The binder covers a mostly helical surface of glutamate-ammonia-ligase adenylyltransferase from Thalassolituus, whose sequence here may be just one domain of the enzyme. The surface combines a hydrophobic patch, an adjoining loop and a polar stretch of helix. The binder is a helical minibinder of 92 residues. All structures and outcomes below are computed predictions, with no experimental check.

Target sequence: MDKFTRNYLIVLSSLLLIGLVWYFYESPEVAKLNSALSNNAEVAAYPYRFRVFKVENGVATMGTPRSPAFAASQALVLLFPELKGVPVGAPEMFAAQQRMAEIQSKAGSIVMGFDAVSSVKWQLDEGWLRSNGVNPELL

Starting binder sequence: SFKKLLKEIEKLEKELEKQIEKLEKLAEKMEKKGGNPMKLEFLIDYFKDFLKSVAKEVKKIIKNPSDDSNKELKKIIDSLEFMINKAKKLLD

The two are predicted to dock like this:
Amino acid sequence: MDKFTRNYLIVLSSLLLIGLVWYFYESPEVAKLNSALSNNAEVAAYPYRFRVFKVENGVATMGTPRSPAFAASQALVLLFPELKGVPVGAPEMFAAQQRMAEIQSKAGSIVMGFDAVSSVKWQLDEGWLRSNGVNPELL
Amino acid sequence: SFKKLLKEIEKLEKELEKQIEKLEKLAEKMEKKGGNPMKLEFLIDYFKDFLKSVAKEVKKIIKNPSDDSNKELKKIIDSLEFMINKAKKLLD
């Protein structure tokens, strides 16, 4: 292998490694926020992992398993399979929804407690939906 | 009996709508006072979603009545009464 081919492969491999590091890199700010969420016992124990995806201009984008297009009751059946077939108005469905609202609100409040965060933007967690067999493009 | 149950459901839907309006005003008041209405707003959204599901289920029952229709309507009434009670407790 000649010098030009070897040097080209070294440069290309280095750029690929730099790109992979950048692609998987979580900013220290986002890592700090997600560490705070993981350190709260109630938030960490909830089956859906509320987490920060990014922080831009003081706005923290956080994941949620619910949206206007994917109701909390549908998300709850994915999180708690024992709720399958339970009517939306049943006491156990309401209690589960109330708990999800409480945990999501607590997660938002934890993140809002940081000086770097002025607001939270809730985004439907499409990756989580796909991992549960829901195609978010069909919503 | 079927018609009577439908009238009761309509009455309870309107009652829950009234409670939702009161909760929305409470959330606005909390926000004006510098409070955080986030949990209350999530619960308001759930009550609204529940009302939509009731309307869809009632429409389905009317379109395709069965021997179990009255039983299903009574379950909807029980759920509406439960939800109205929960909404009123949030206003306390």

At the start, the binder's second and third helices form the interface. Binder Y46, F47, F82, M83 and K86 surround target F94, while binder F50 lies against target V88 and G89. Binder M38, K39, F42 and L43 run along the target helix from Q98 to S105, and binder D45 forms a salt bridge with target R66. Each design is compared with the parent sequence, the best one so far.

## Design 1: M83->A

The M83->A change is predicted to hurt binding. In the parent, M83 reaches from the third helix to target G89 and F94. With alanine, the model is too uncertain of the binding arrangement for contacts to be read. A methyl group probably leaves too much of this hydrophobic space empty, and methionine stays.

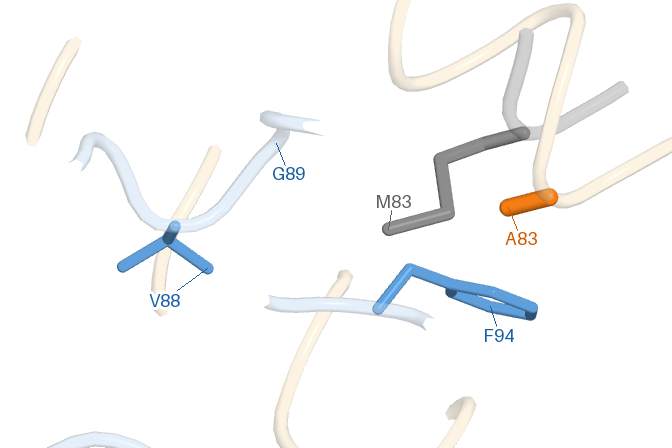
M83->A near target V88, G89 and F94, with the old side chain in gray, the new one in orange and the target residues in blue. These views use one predicted model apiece and draw its polar contacts as dashes; the discussion ignores those that don't recur across predictions.

## Design 2: S79->N and K86->G

Consider S79->N together with K86->G. Relative to the parent sequence, predicted affinity is lowered. Both sit in the third helix. N79 rests on target G89 as serine does, but G86 keeps only a trace of lysine's contact with target F94. Glycine removes a side chain and tends to loosen helices, which could explain the loss, although the two mutations cannot be separated here. Neither is kept.

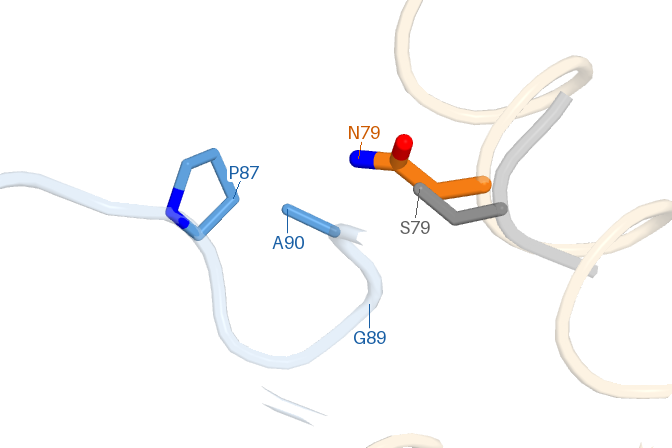
S79->N beside target P87, G89 and A90.

## Design 3: Y46->W

With Y46->W on the binder, computed affinity roughly matches the parent's. Y46, in the second helix, lies against target V88, F94 and Q97 and hydrogen bonds to the V88 backbone. Tryptophan retains that packing and extends to target A72, S73, L76 and M93, but loses the hydrogen bond. The wider contact may simply offset the missing bond. Tyrosine remains.

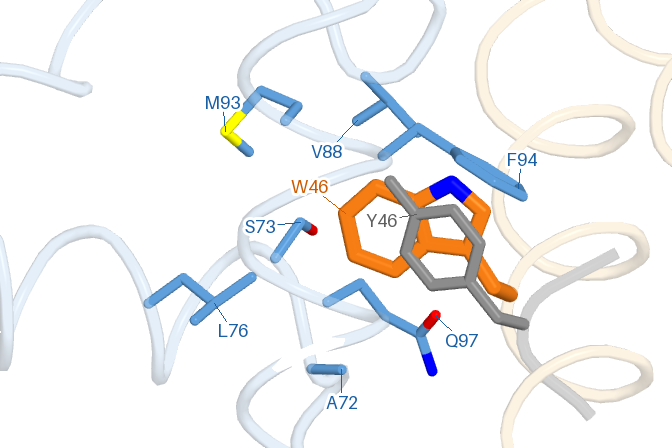
Y46->W among target A72, S73, L76, V88, M93, F94 and Q97.

## Design 4: K39->E

The K39->E change is predicted to help binding. In the second helix, K39 lies against target E102, while glutamate touches both A101 and E102. The added contact with A101 may contribute, but the new side chain also brings a negative charge close to that of E102, so the contacts do not readily explain the gain. E39 enters the parent sequence.

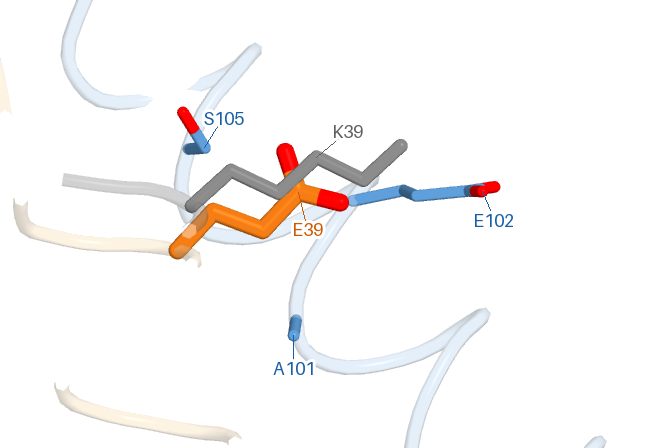
K39->E facing target A101, E102 and S105.

## Design 5: F82->N

Next is F82->N, which lowers predicted affinity relative to the parent. F82 in the third helix rests on target P91 and F94, both good partners for an aromatic ring. The small, polar asparagine makes no lasting contact with the target. The lost hydrophobic packing is the likely cost, and phenylalanine stays.

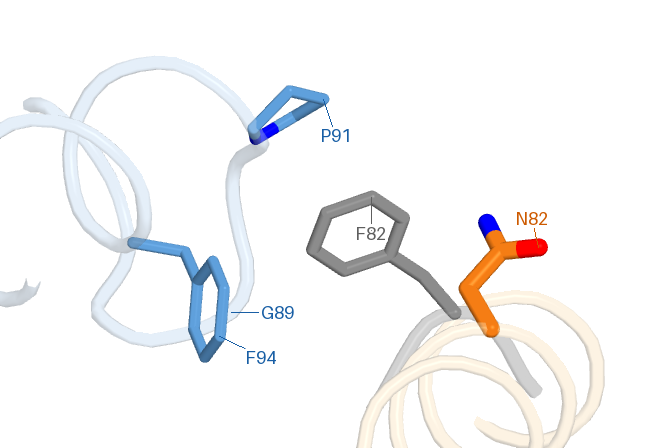
F82->N near target G89, P91 and F94.

## Design 6: K86->N

Variant K86->N shows decreased computed affinity against the parent sequence. Both side chains touch target F94, so the contacts alone do not account for the drop. Asparagine has less aliphatic chain to lay against a ring and is a poorer helix former, either of which might matter. The mutation is dropped.

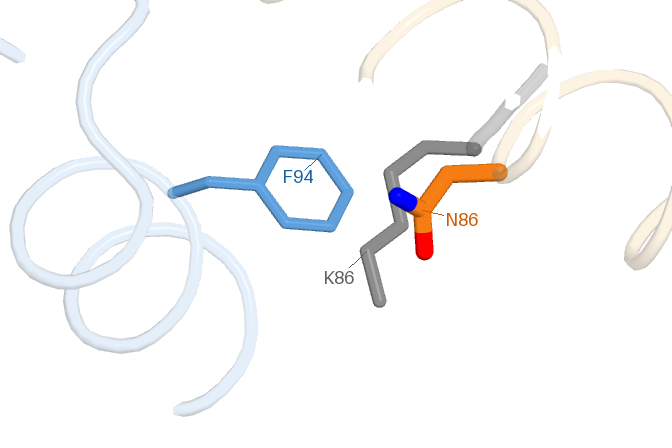
K86->N next to target F94.

## Design 7: F42->M

The F42->M change is expected to help binding. In the current parent, F42 of the second helix contacts target R66, A72, M100 and A101. Methionine gives up A72, keeps the others and adds Q104, while a backbone hydrogen bond forms with target Q97. Binder N36, in a loop, also gains a hydrogen bond to target S109. A flexible hydrophobic chain may let the binder settle against this helix better than a rigid ring does. M42 is carried forward.

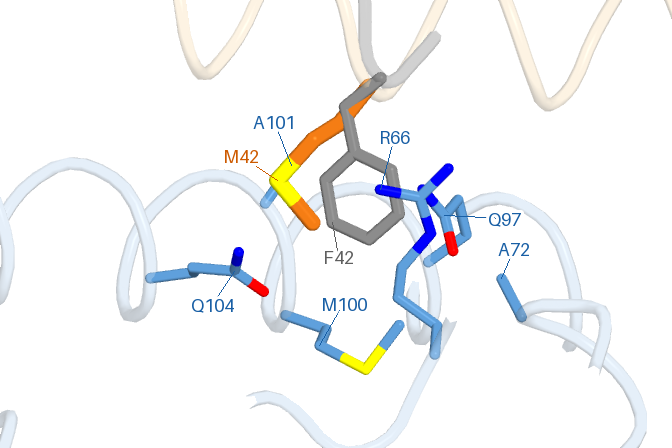
F42->M among target R66, A72, Q97, M100, A101 and Q104.

## Design 8: E39->N

Consider E39->N. Predicted affinity falls below that of the parent sequence. Glutamate touches target A101 and E102, whereas asparagine reaches only A101, and binder N36 loses a hydrogen bond to target S105. Asparagine's weak preference for helices may unsettle the start of the second helix and the loop before it. E39 stays.

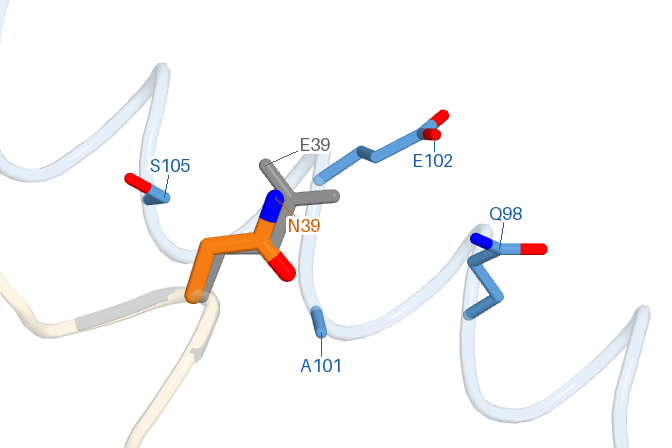
E39->N facing target Q98, A101, E102 and S105.

## Design 9: Q19->E and F82->H

With Q19->E and F82->H on the binder, computed affinity is greatly decreased. Position 19, in the first helix, has no persistent target contact with either side chain. H82 loses phenylalanine's packing against target P91 and F94. Elsewhere, binder M83 picks up contact with target G89, and binder N36 loses its hydrogen bond to target S109.

The result for F82->N makes the polar histidine the likelier cause, but an effect of E19 on the binder's own fold cannot be excluded. Both mutations are discarded.

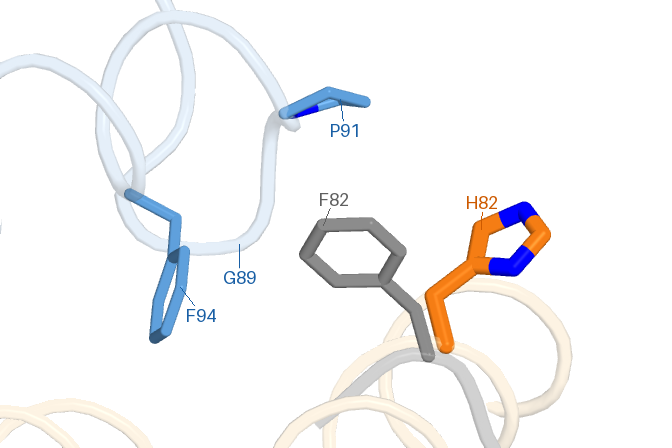
F82->H near target G89, P91 and F94.

## Design 10: K86->E

The K86->E change is predicted to improve binding. Glutamate lies against target F94 just as lysine does, and binder L43 gains contact with target Q97. Unlike asparagine or glycine, glutamate is fairly long and favors helices. Lysine shares those traits, however, so the advantage may come from the reversed charge, although no new salt bridge with the target appears. E86 joins the parent sequence.

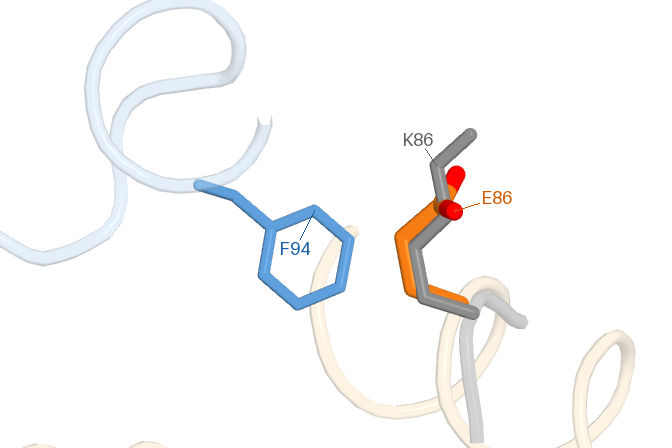
K86->E next to target F94.

## Design 11: D68->K

For D68->K, predicted affinity is neither raised nor lowered relative to the parent. This third-helix position makes no sustained contact with the target as either aspartate or lysine, which probably explains why reversing its charge matters so little. D68 is retained.

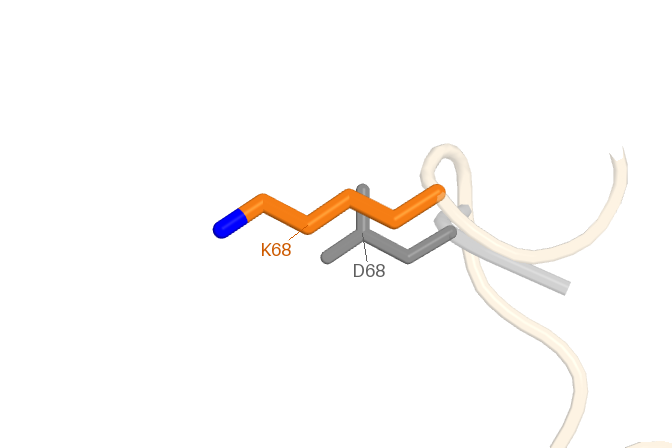
D68->K, with no target residue close enough to be drawn.

## Design 12: E39->D

Variant E39->D shows sharply decreased computed affinity. Aspartate hydrogen bonds to target S105 but gives up glutamate's packing on A101 and E102. Binder N36 loses its hydrogen bonds to target S105 and S109, and binder L43 loses contact with target Q97.

The charge is unchanged, so shape is the more plausible cause. Like asparagine, aspartate holds a polar group close to the backbone and suits helices poorly, and it may disturb this whole end of the interface. Glutamate stays.

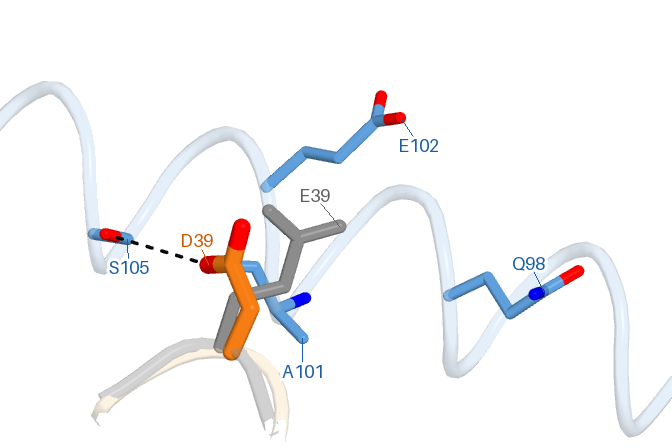
E39->D facing target Q98, A101, E102 and S105.

## Design 13: S79->E

The S79->E change is neutral for predicted binding. Glutamate rests on target G89 as serine does, and finds no new partner. The hydrogen bond from binder N36 to target S105 and the contact of binder L43 with target Q97 both disappear without an evident net cost. Position 79 seems to have room for a longer side chain, but S79 remains.

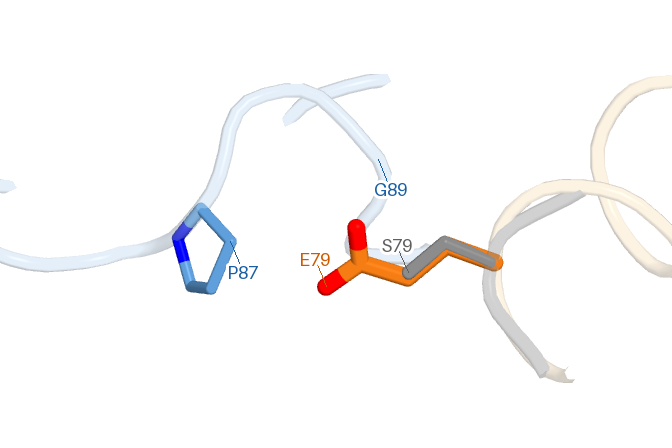
S79->E beside target P87 and G89.

## Design 14: L43->A and D49->E

Consider L43->A with D49->E, both in the second helix. Relative to the parent sequence, predicted affinity is raised. L43 contacts target F94, Q97, Q98 and A101, whereas alanine only grazes Q97 and Q98. D49 has no stable target contact, but E49 lies against target A71 and V88 and hydrogen bonds to S73 and the backbone of A72. Binder E39 also gains contact with target S105, and binder M42 with target M100.

The extra methylene of glutamate appears to bring its carboxylate within reach of these hydrogen bond donors, while the smaller residue at 43 may let the helix sit closer. Neither mutation is tested alone, so the gain belongs to the pair, and both are kept.

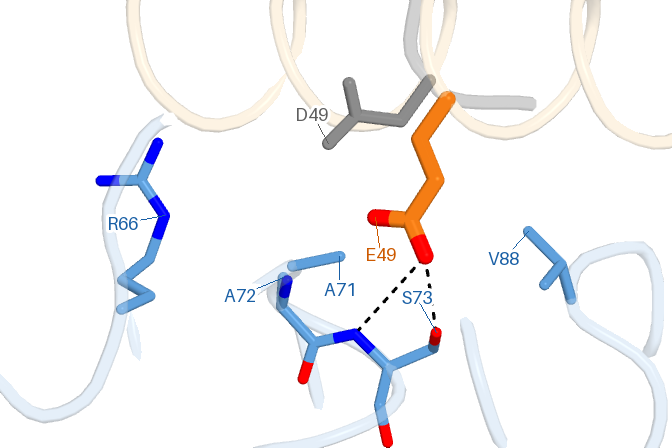
D49->E near target R66, A71, A72, S73 and V88.

## Design 15: L90->M

With L90->M on the binder, computed affinity is about level with the parent's. Near the end of the third helix, leucine and methionine each just brush target Q98. Exchanging similar hydrophobic side chains at the rim seems to alter little, and L90 stays.

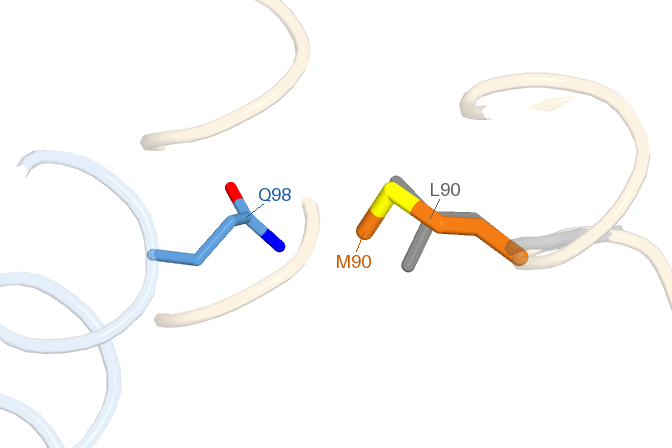
L90->M near target Q98.

## Design 16: E39->A

The E39->A change is predicted to be neutral for binding. Glutamate now contacts target A101, E102 and S105, while alanine touches only A101. Neither the negative charge nor the longer reach therefore appears essential in this parent.

Alanine and glutamate both favor helices, which may be what separates them from asparagine and aspartate. Lysine favors helices too, so its poorer showing remains unexplained. The parent keeps E39.

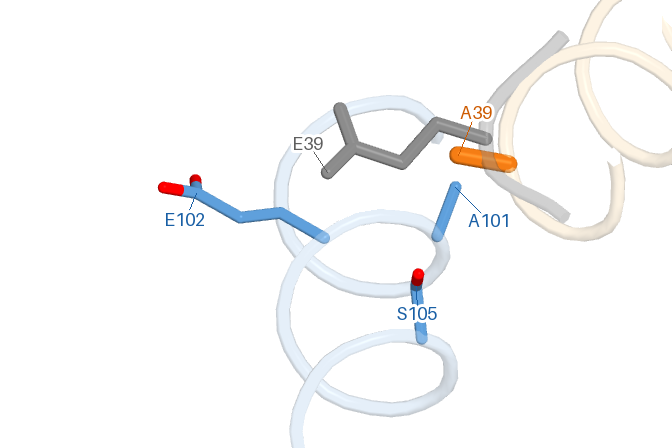
E39->A facing target A101, E102 and S105.

## Design 17: M83->F

Consider M83->F, which leaves predicted affinity about where it is. Phenylalanine covers target G89 and F94 as methionine does. Binder Y46 gains contact with target M93, while binder N36 loses its hydrogen bond to target S109. Taken with the alanine result, this suggests that position 83 needs hydrophobic bulk more than a particular shape. M83 is retained.

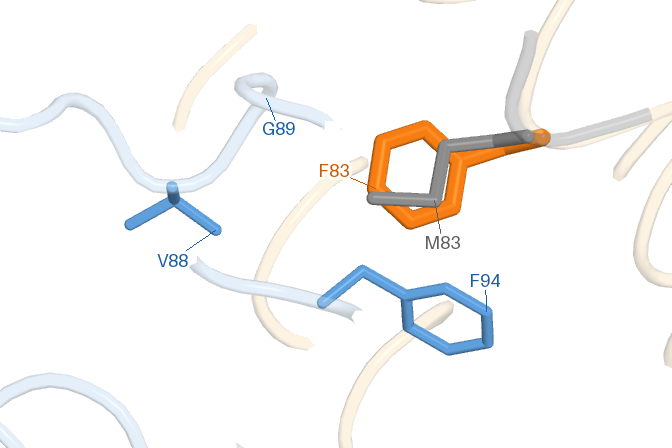
M83->F near target V88, G89 and F94.

## The final design

The best overall is design 14, which carries K39->E, F42->M, L43->A, D49->E and K86->E. Its predicted binding is far better than that of the starting binder, and its interface is modelled with confidence.

Final binder sequence: SFKKLLKEIEKLEKELEKQIEKLEKLAEKMEKKGGNPMELEMAIDYFKEFLKSVAKEVKKIIKNPSDDSNKELKKIIDSLEFMINEAKKLLD

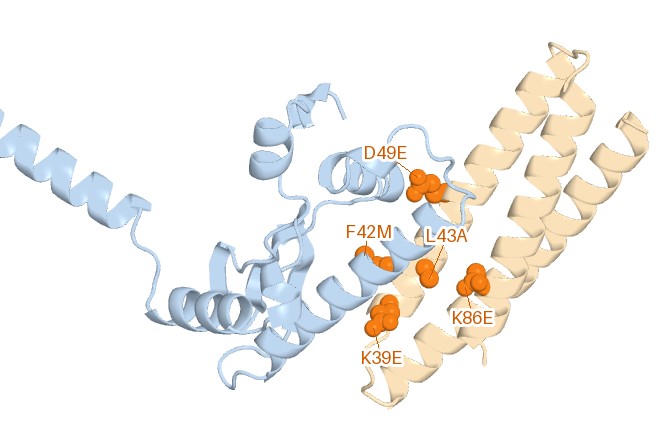
The whole final complex, with the target in pale blue, the binder in pale orange and the side chains that differ from the start as orange spheres.

## What the target wants from a binder

The predictions favor a hydrophobic cluster over target V88, G89, P91 and F94. Binder F82 suits the P91 and F94 surface, position 83 takes a large nonpolar side chain such as methionine or phenylalanine, and position 46 accepts tyrosine or tryptophan. Binder F47 and F50 complete the cluster, though neither is varied. At position 86, glutamate is preferred to lysine.

Along the target helix from Q97 to S109, the predictions favor flexible methionine at binder position 42 and glutamate or alanine at 39. Glutamate at 49, reaching target S73 and the A72 backbone, is favored in combination with alanine at 43. Other contacts go untested by mutation: binder D45 pairs with target R66, binder M38 rests on target Q104, S105 and W122, and binder N36 hydrogen bonds to target S105 and S109.

The predictions disfavor polar replacements for binder F82, alanine at 83, asparagine and possibly glycine at 86, and lysine, asparagine or especially aspartate at 39. Lysine at 68, glutamate at 79 and methionine at 90 are tolerated, with no predicted gain in binding.